One phenylalanine on this target, an ECF-subfamily RNA polymerase sigma-70 factor from Chitinophaga, offers a binder both an aromatic ring to lean against and a backbone to hydrogen-bond with.

Target sequence: MEDQLWSAIRNNDQAAFTAVYKACYQLLFADGFRRCADKDLVKDCIHELFLEIWHSRQQLPPVEHVAAYLKTRLKRKIWKEAEKLQRHPTVADPETRVKEMEYPYEELLIRLQSKQEIAEKVRRAMQQLTQRQVEIIRMKFFENRSYEEISRLTTTTTRTVYNQVYDSLKILRKYLKLLFII

Starting minibinder, 68 residues: MAFEDFLAILLLALIFLDEVREGGLSEEEKRRKRAMLRSAIDEFARENPGARGANRTLRRVLRRVERA

That phenylalanine is F141. The binder's first helix lies along it and the neighbouring hydrophobic surface, while its third helix meets the backbone of F141 and F142. Residues numbered above 100 here are the target's, and the rest are the binder's. Every structure and outcome is computed from a model of the interface, not measured.

Is K33L harmful or helpful to the complex?

Prediction: Harmful. In helix 2, K33 has no lasting target contact. Leucine reaches L108 and R32 meets Y105, but the binder shifts, so the new contacts may come at the expense of the overall fit. The starting design remains the current lead.

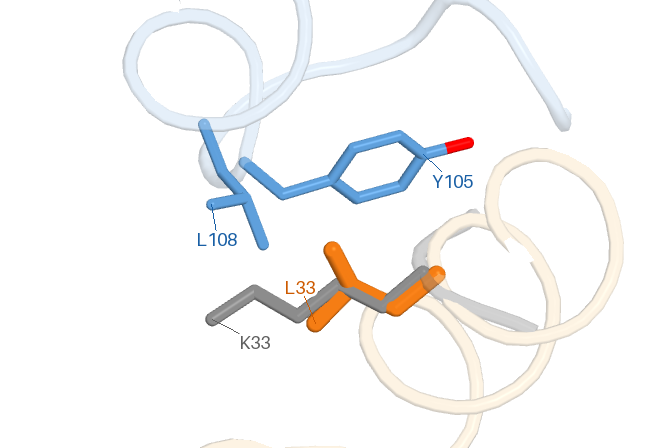
K33L near target Y105 and L108, with the old binder laid onto the new pose, the old side chain gray, the new one orange and target residues blue. These views use one predicted model apiece and draw its polar contacts as dashes; only those that persist from model to model count as bonds in the text.

How would E4D, D18A and K33E change the binder's engagement with the target?

Prediction: They weaken it greatly, leaving no reliable placement. In helix 1, E4 only grazes V122 and R123, but D18 forms a salt bridge with R173 that alanine cannot make. That loss is a plausible cause, though it is not isolated.

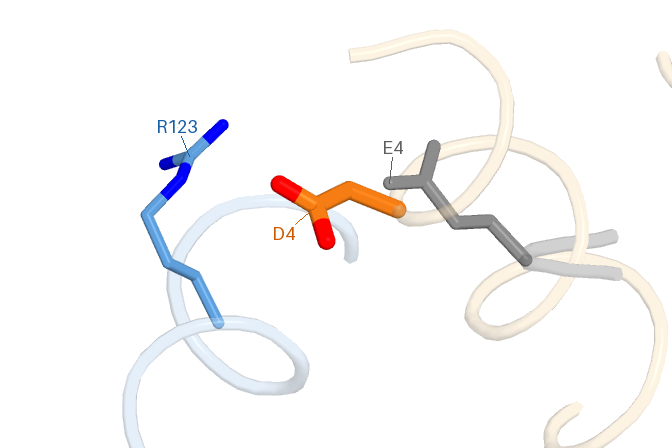
E4D beside target R123.

Does the variant with L11V, K33F and A54V show enhanced affinity over the current lead?

Prediction: No, greatly diminished, and its pose is uncertain. L11 ordinarily rests on L172 and L176, while A54 in helix 3 bonds backbone to backbone with F142. Valine could be too short at the first site or too bulky at the second, and K33F may also contribute.

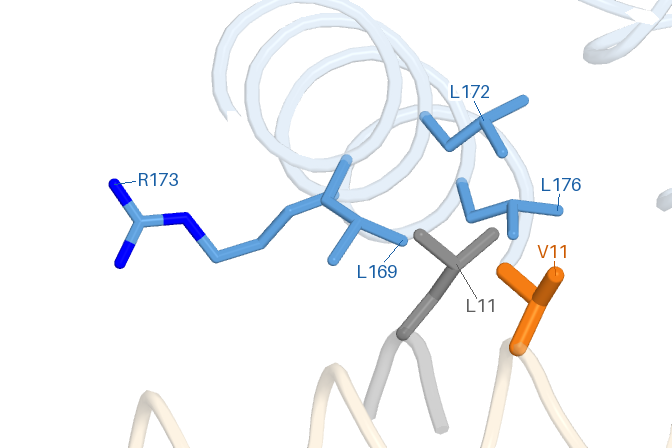
L11V among target L169, L172, R173 and L176.

Does L7I help or harm the complex?

Prediction: It harms it. L7 in helix 1 fits against V122, M126 and L172, whereas the variant cannot be placed with confidence. Isoleucine is the same size but branches nearer the backbone, which suggests that shape matters in this hydrophobic patch.

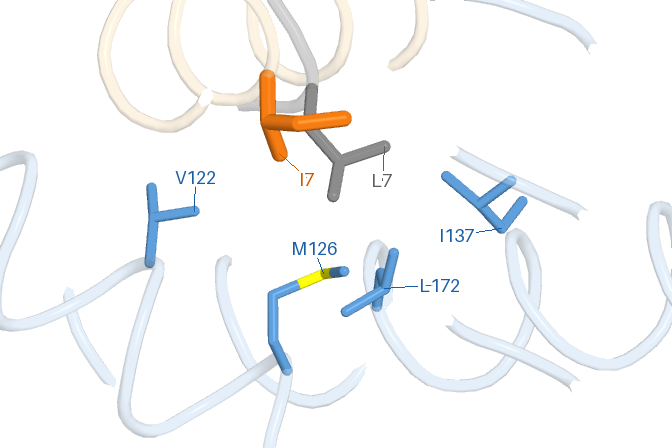
L7I among target V122, M126, I137 and L172.

What would L11F, L14Y and R32V do to engagement?

Prediction: They weaken it sharply, and no dependable pose emerges. L11 contacts L172 and L176, L14 lies against R173, and R32 has no regular partner on the target. Aromatic rings may crowd this face of helix 1, though the mutations cannot be judged separately.

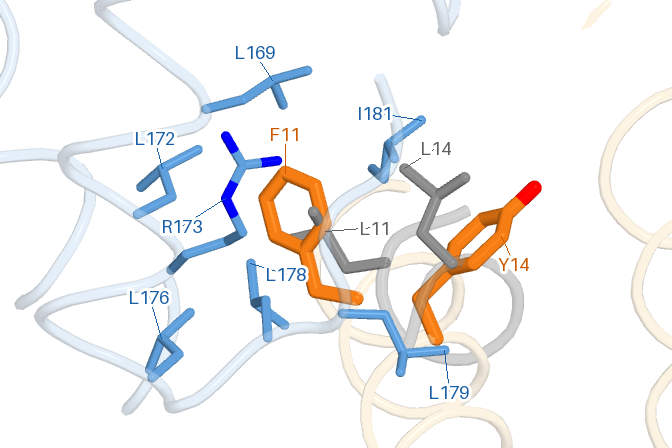
L11F and L14Y with target residues including L169, L172, R173 and L176.

Do I15E, F44Y and T57S together enhance affinity?

Prediction: No, they diminish it. Position 15 trades packing on L176 and K177 for a salt bridge to K177. Either ring at 44 merely brushes F142, and S57 keeps the bond to the F141 backbone while adding one to N144. The polar gains perhaps fail to repay the lost hydrophobic packing.

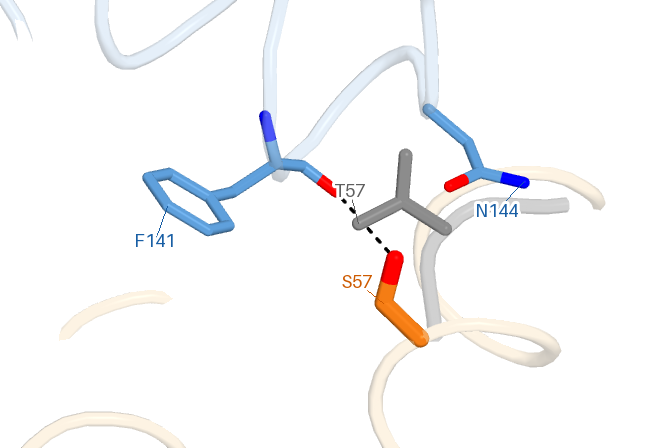
T57S beside target F141 and N144.

Is T57Y helpful or harmful?

Prediction: Harmful, with the binder's placement left in doubt. From helix 3, T57 hydrogen-bonds to the F141 backbone. Tyrosine also has a hydroxyl, but probably holds it too far out to do the same job.

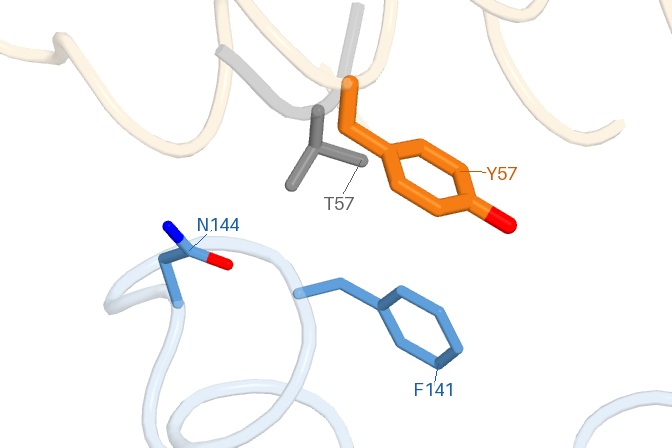
T57Y beside target F141 and N144.

How would I15L, K33V and R60K alter engagement?

Prediction: They weaken it. In the current lead, I15 sits on L176 and K177, K33 holds no target contact, and R60 skims N144. The variant has no trustworthy pose, so contacts cannot identify the cause.

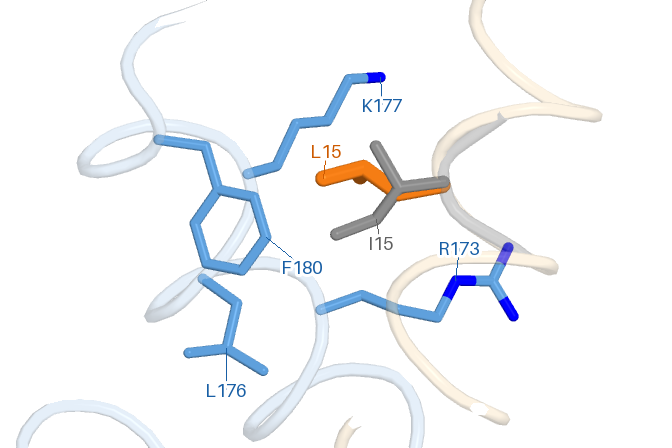
I15L near target R173, L176, K177 and F180, with the variant laid onto the earlier pose.

Does the A8G variant show enhanced affinity over the current lead?

Prediction: Yes, enhanced. Alanine and glycine alike scarcely reach I118 and V122 from helix 1. Elsewhere, E47 gains a salt bridge with K115 and R60 a hydrogen bond to N144, so removing the methyl group may let the binder settle differently. A8G is carried forward.

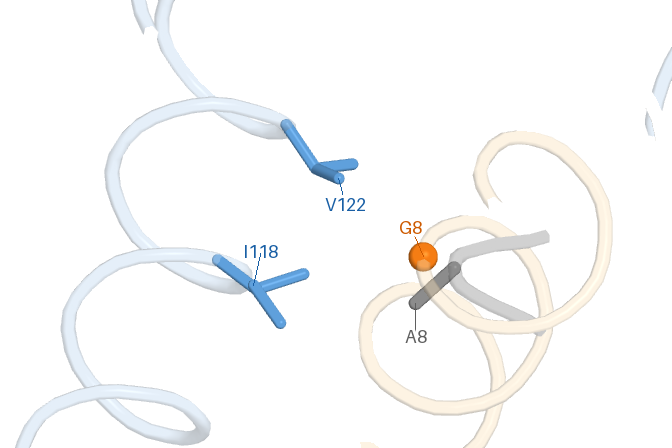
A8G facing target I118 and V122.

Is D18W harmful or helpful to the complex?

Prediction: Very harmful, and the binder finds no convincing position. Tryptophan cannot replace the salt bridge from D18 to R173. The variant containing D18A also fares badly, which points to a need for negative charge here.

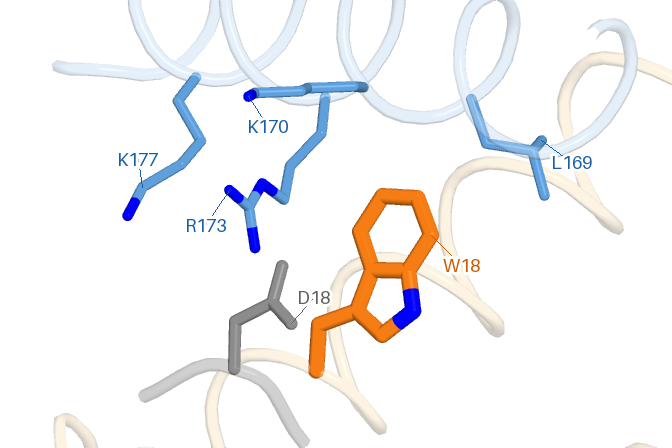
D18W near target L169, K170, R173 and K177.

How would F3W, I15W and R60A change engagement?

Prediction: They weaken it. W3 keeps M126, R138 and F142 and adds I137. W15 retains K177 but exchanges R173 and L176 for F180, and A60 loses the bond to N144. R32 also pairs with E107, and M36 meets I110. Added contacts do not guarantee a better fit, and no single mutation can be blamed.

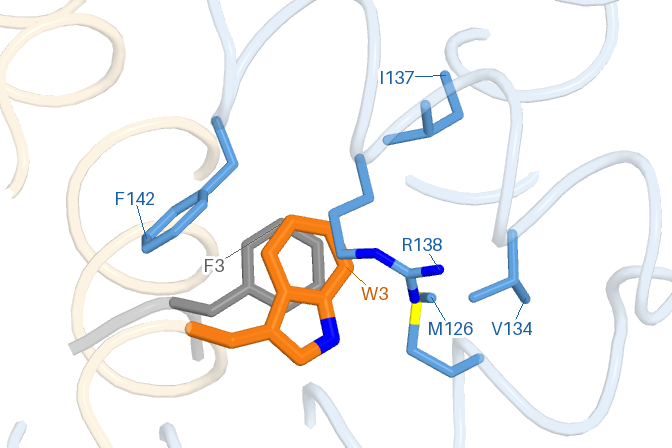
F3W among target M126, V134, I137, R138 and F142.

Does E22K raise affinity above that of the current lead?

Prediction: No, it lowers it greatly. E22, late in helix 1, has no persistent target contact, but lysine brings a positive charge close to K177. The D18 bridge to R173 and the R60 bond to N144 both disappear, consistent with repulsion disturbing the wider interface.

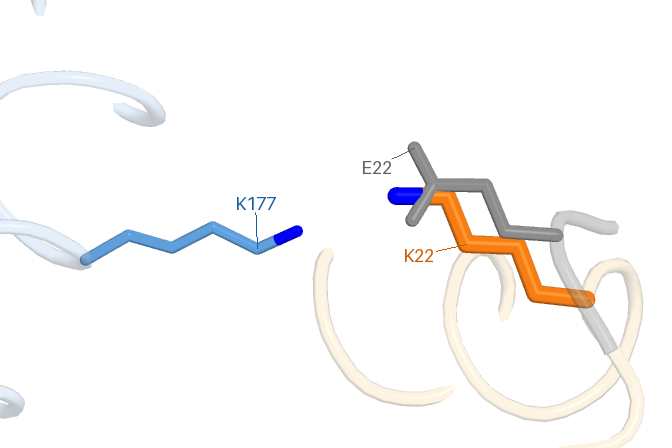
E22K near target K177.

Does R60E harm or help the complex?

Prediction: It helps. In helix 3, R60 hydrogen-bonds to N144, whereas glutamate hardly reaches it, so the contacts do not explain the gain. R60E joins A8G in the current lead.

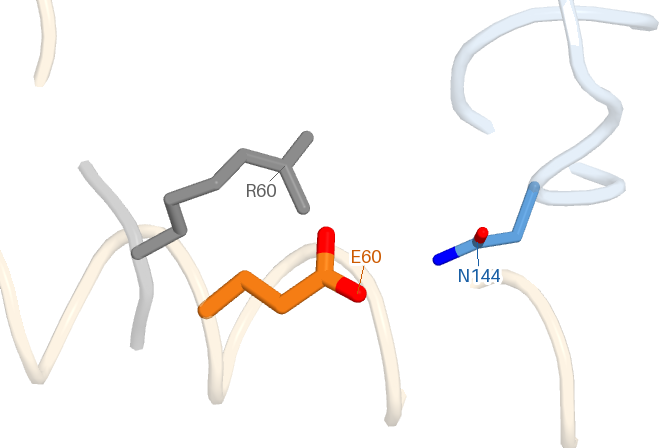
R60E beside target N144.

What would L12R do to engagement?

Prediction: It weakens it. In the current lead, L12 of helix 1 only brushes L176, while arginine lies against I118 and F180. Placing a charge beside these hydrophobic side chains may cost more than the packing returns.

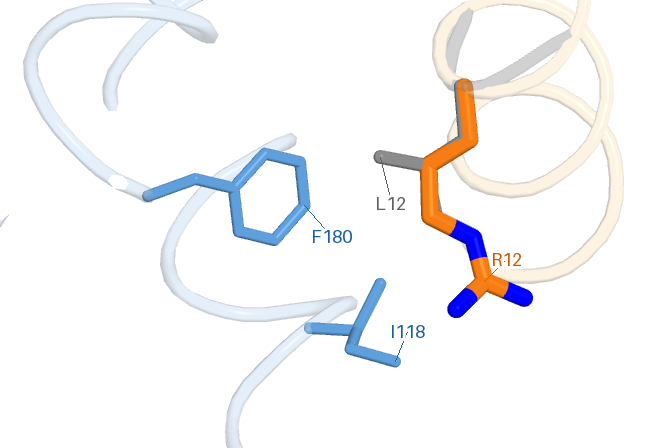
L12R near target I118 and F180, with the old binder laid onto the new pose.

Does the variant with M1S, L10F and I41T show enhanced affinity?

Prediction: Yes, enhanced. Positions 1 and 41 make no sustained target contact before or after. F10 rests on F141 as leucine does, and L12 gains contact with F180. Ring against ring is an appealing explanation, but no variant isolates it. All three mutations are carried forward.

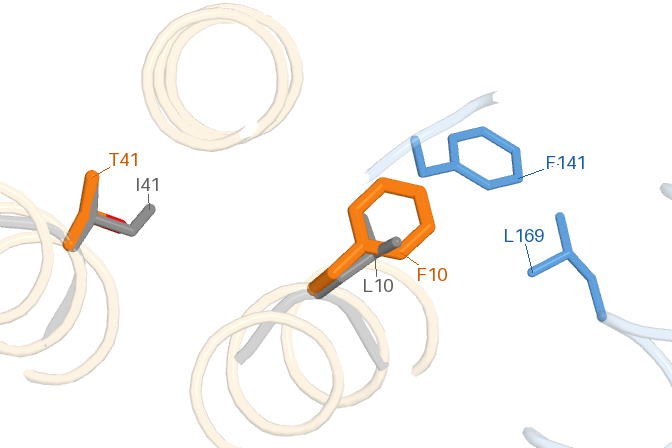
L10F and I41T with target F141 and L169, the old binder laid onto the new pose.

Are L12Y, G53T and T57H helpful or harmful together?

Prediction: Very harmful. Y12 keeps I118 and F180, T53 presses on F141, F142 and N144 where glycine only grazes them, and A51 gains F142. H57 still touches F141 but loses threonine's hydrogen bonds to its backbone and to N144. A54 loses its backbone bond to F142, and L7 leaves V122. Larger side chains may be prying helix 3 out of position.

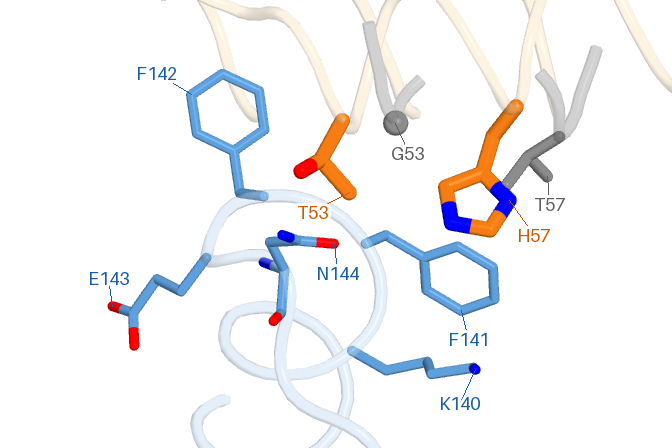
G53T and T57H beside target K140, F141, F142, E143 and N144.

The best design overall carries M1S, A8G, L10F, I41T and R60E, and is predicted to bind far better than the start, with a confidently modelled interface.

Final sequence: SAFEDFLGIFLLALIFLDEVREGGLSEEEKRRKRAMLRSATDEFARENPGARGANRTLREVLRRVERA

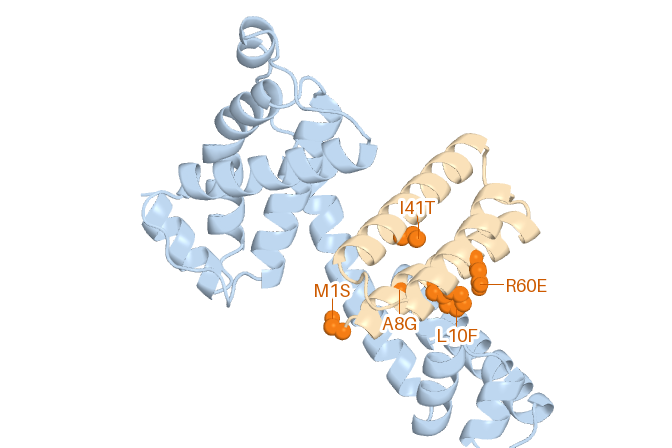
The final complex, with the target pale blue, the binder pale orange and side chains that differ from the start as orange spheres.

What, then, does this target want from a binder? The predictions favor a hydrophobic face on helix 1, with F3, F6 and F10 around target F141 and F142, L7 against V122 and M126, and L11, L12, L14 and I15 along the target helix spanning L169 to F180. They prefer leucine to isoleucine at 7 and glycine to alanine at 8. They also favor an acidic residue at 18, facing R173 and K177. In helix 3, they favor small residues, G53, A54 and T57, which preserve hydrogen bonds to the backbone of F141 and F142, and glutamate over arginine at 60. They disfavor positive charge at 12 or 22 and bulky rings at 18 or 57.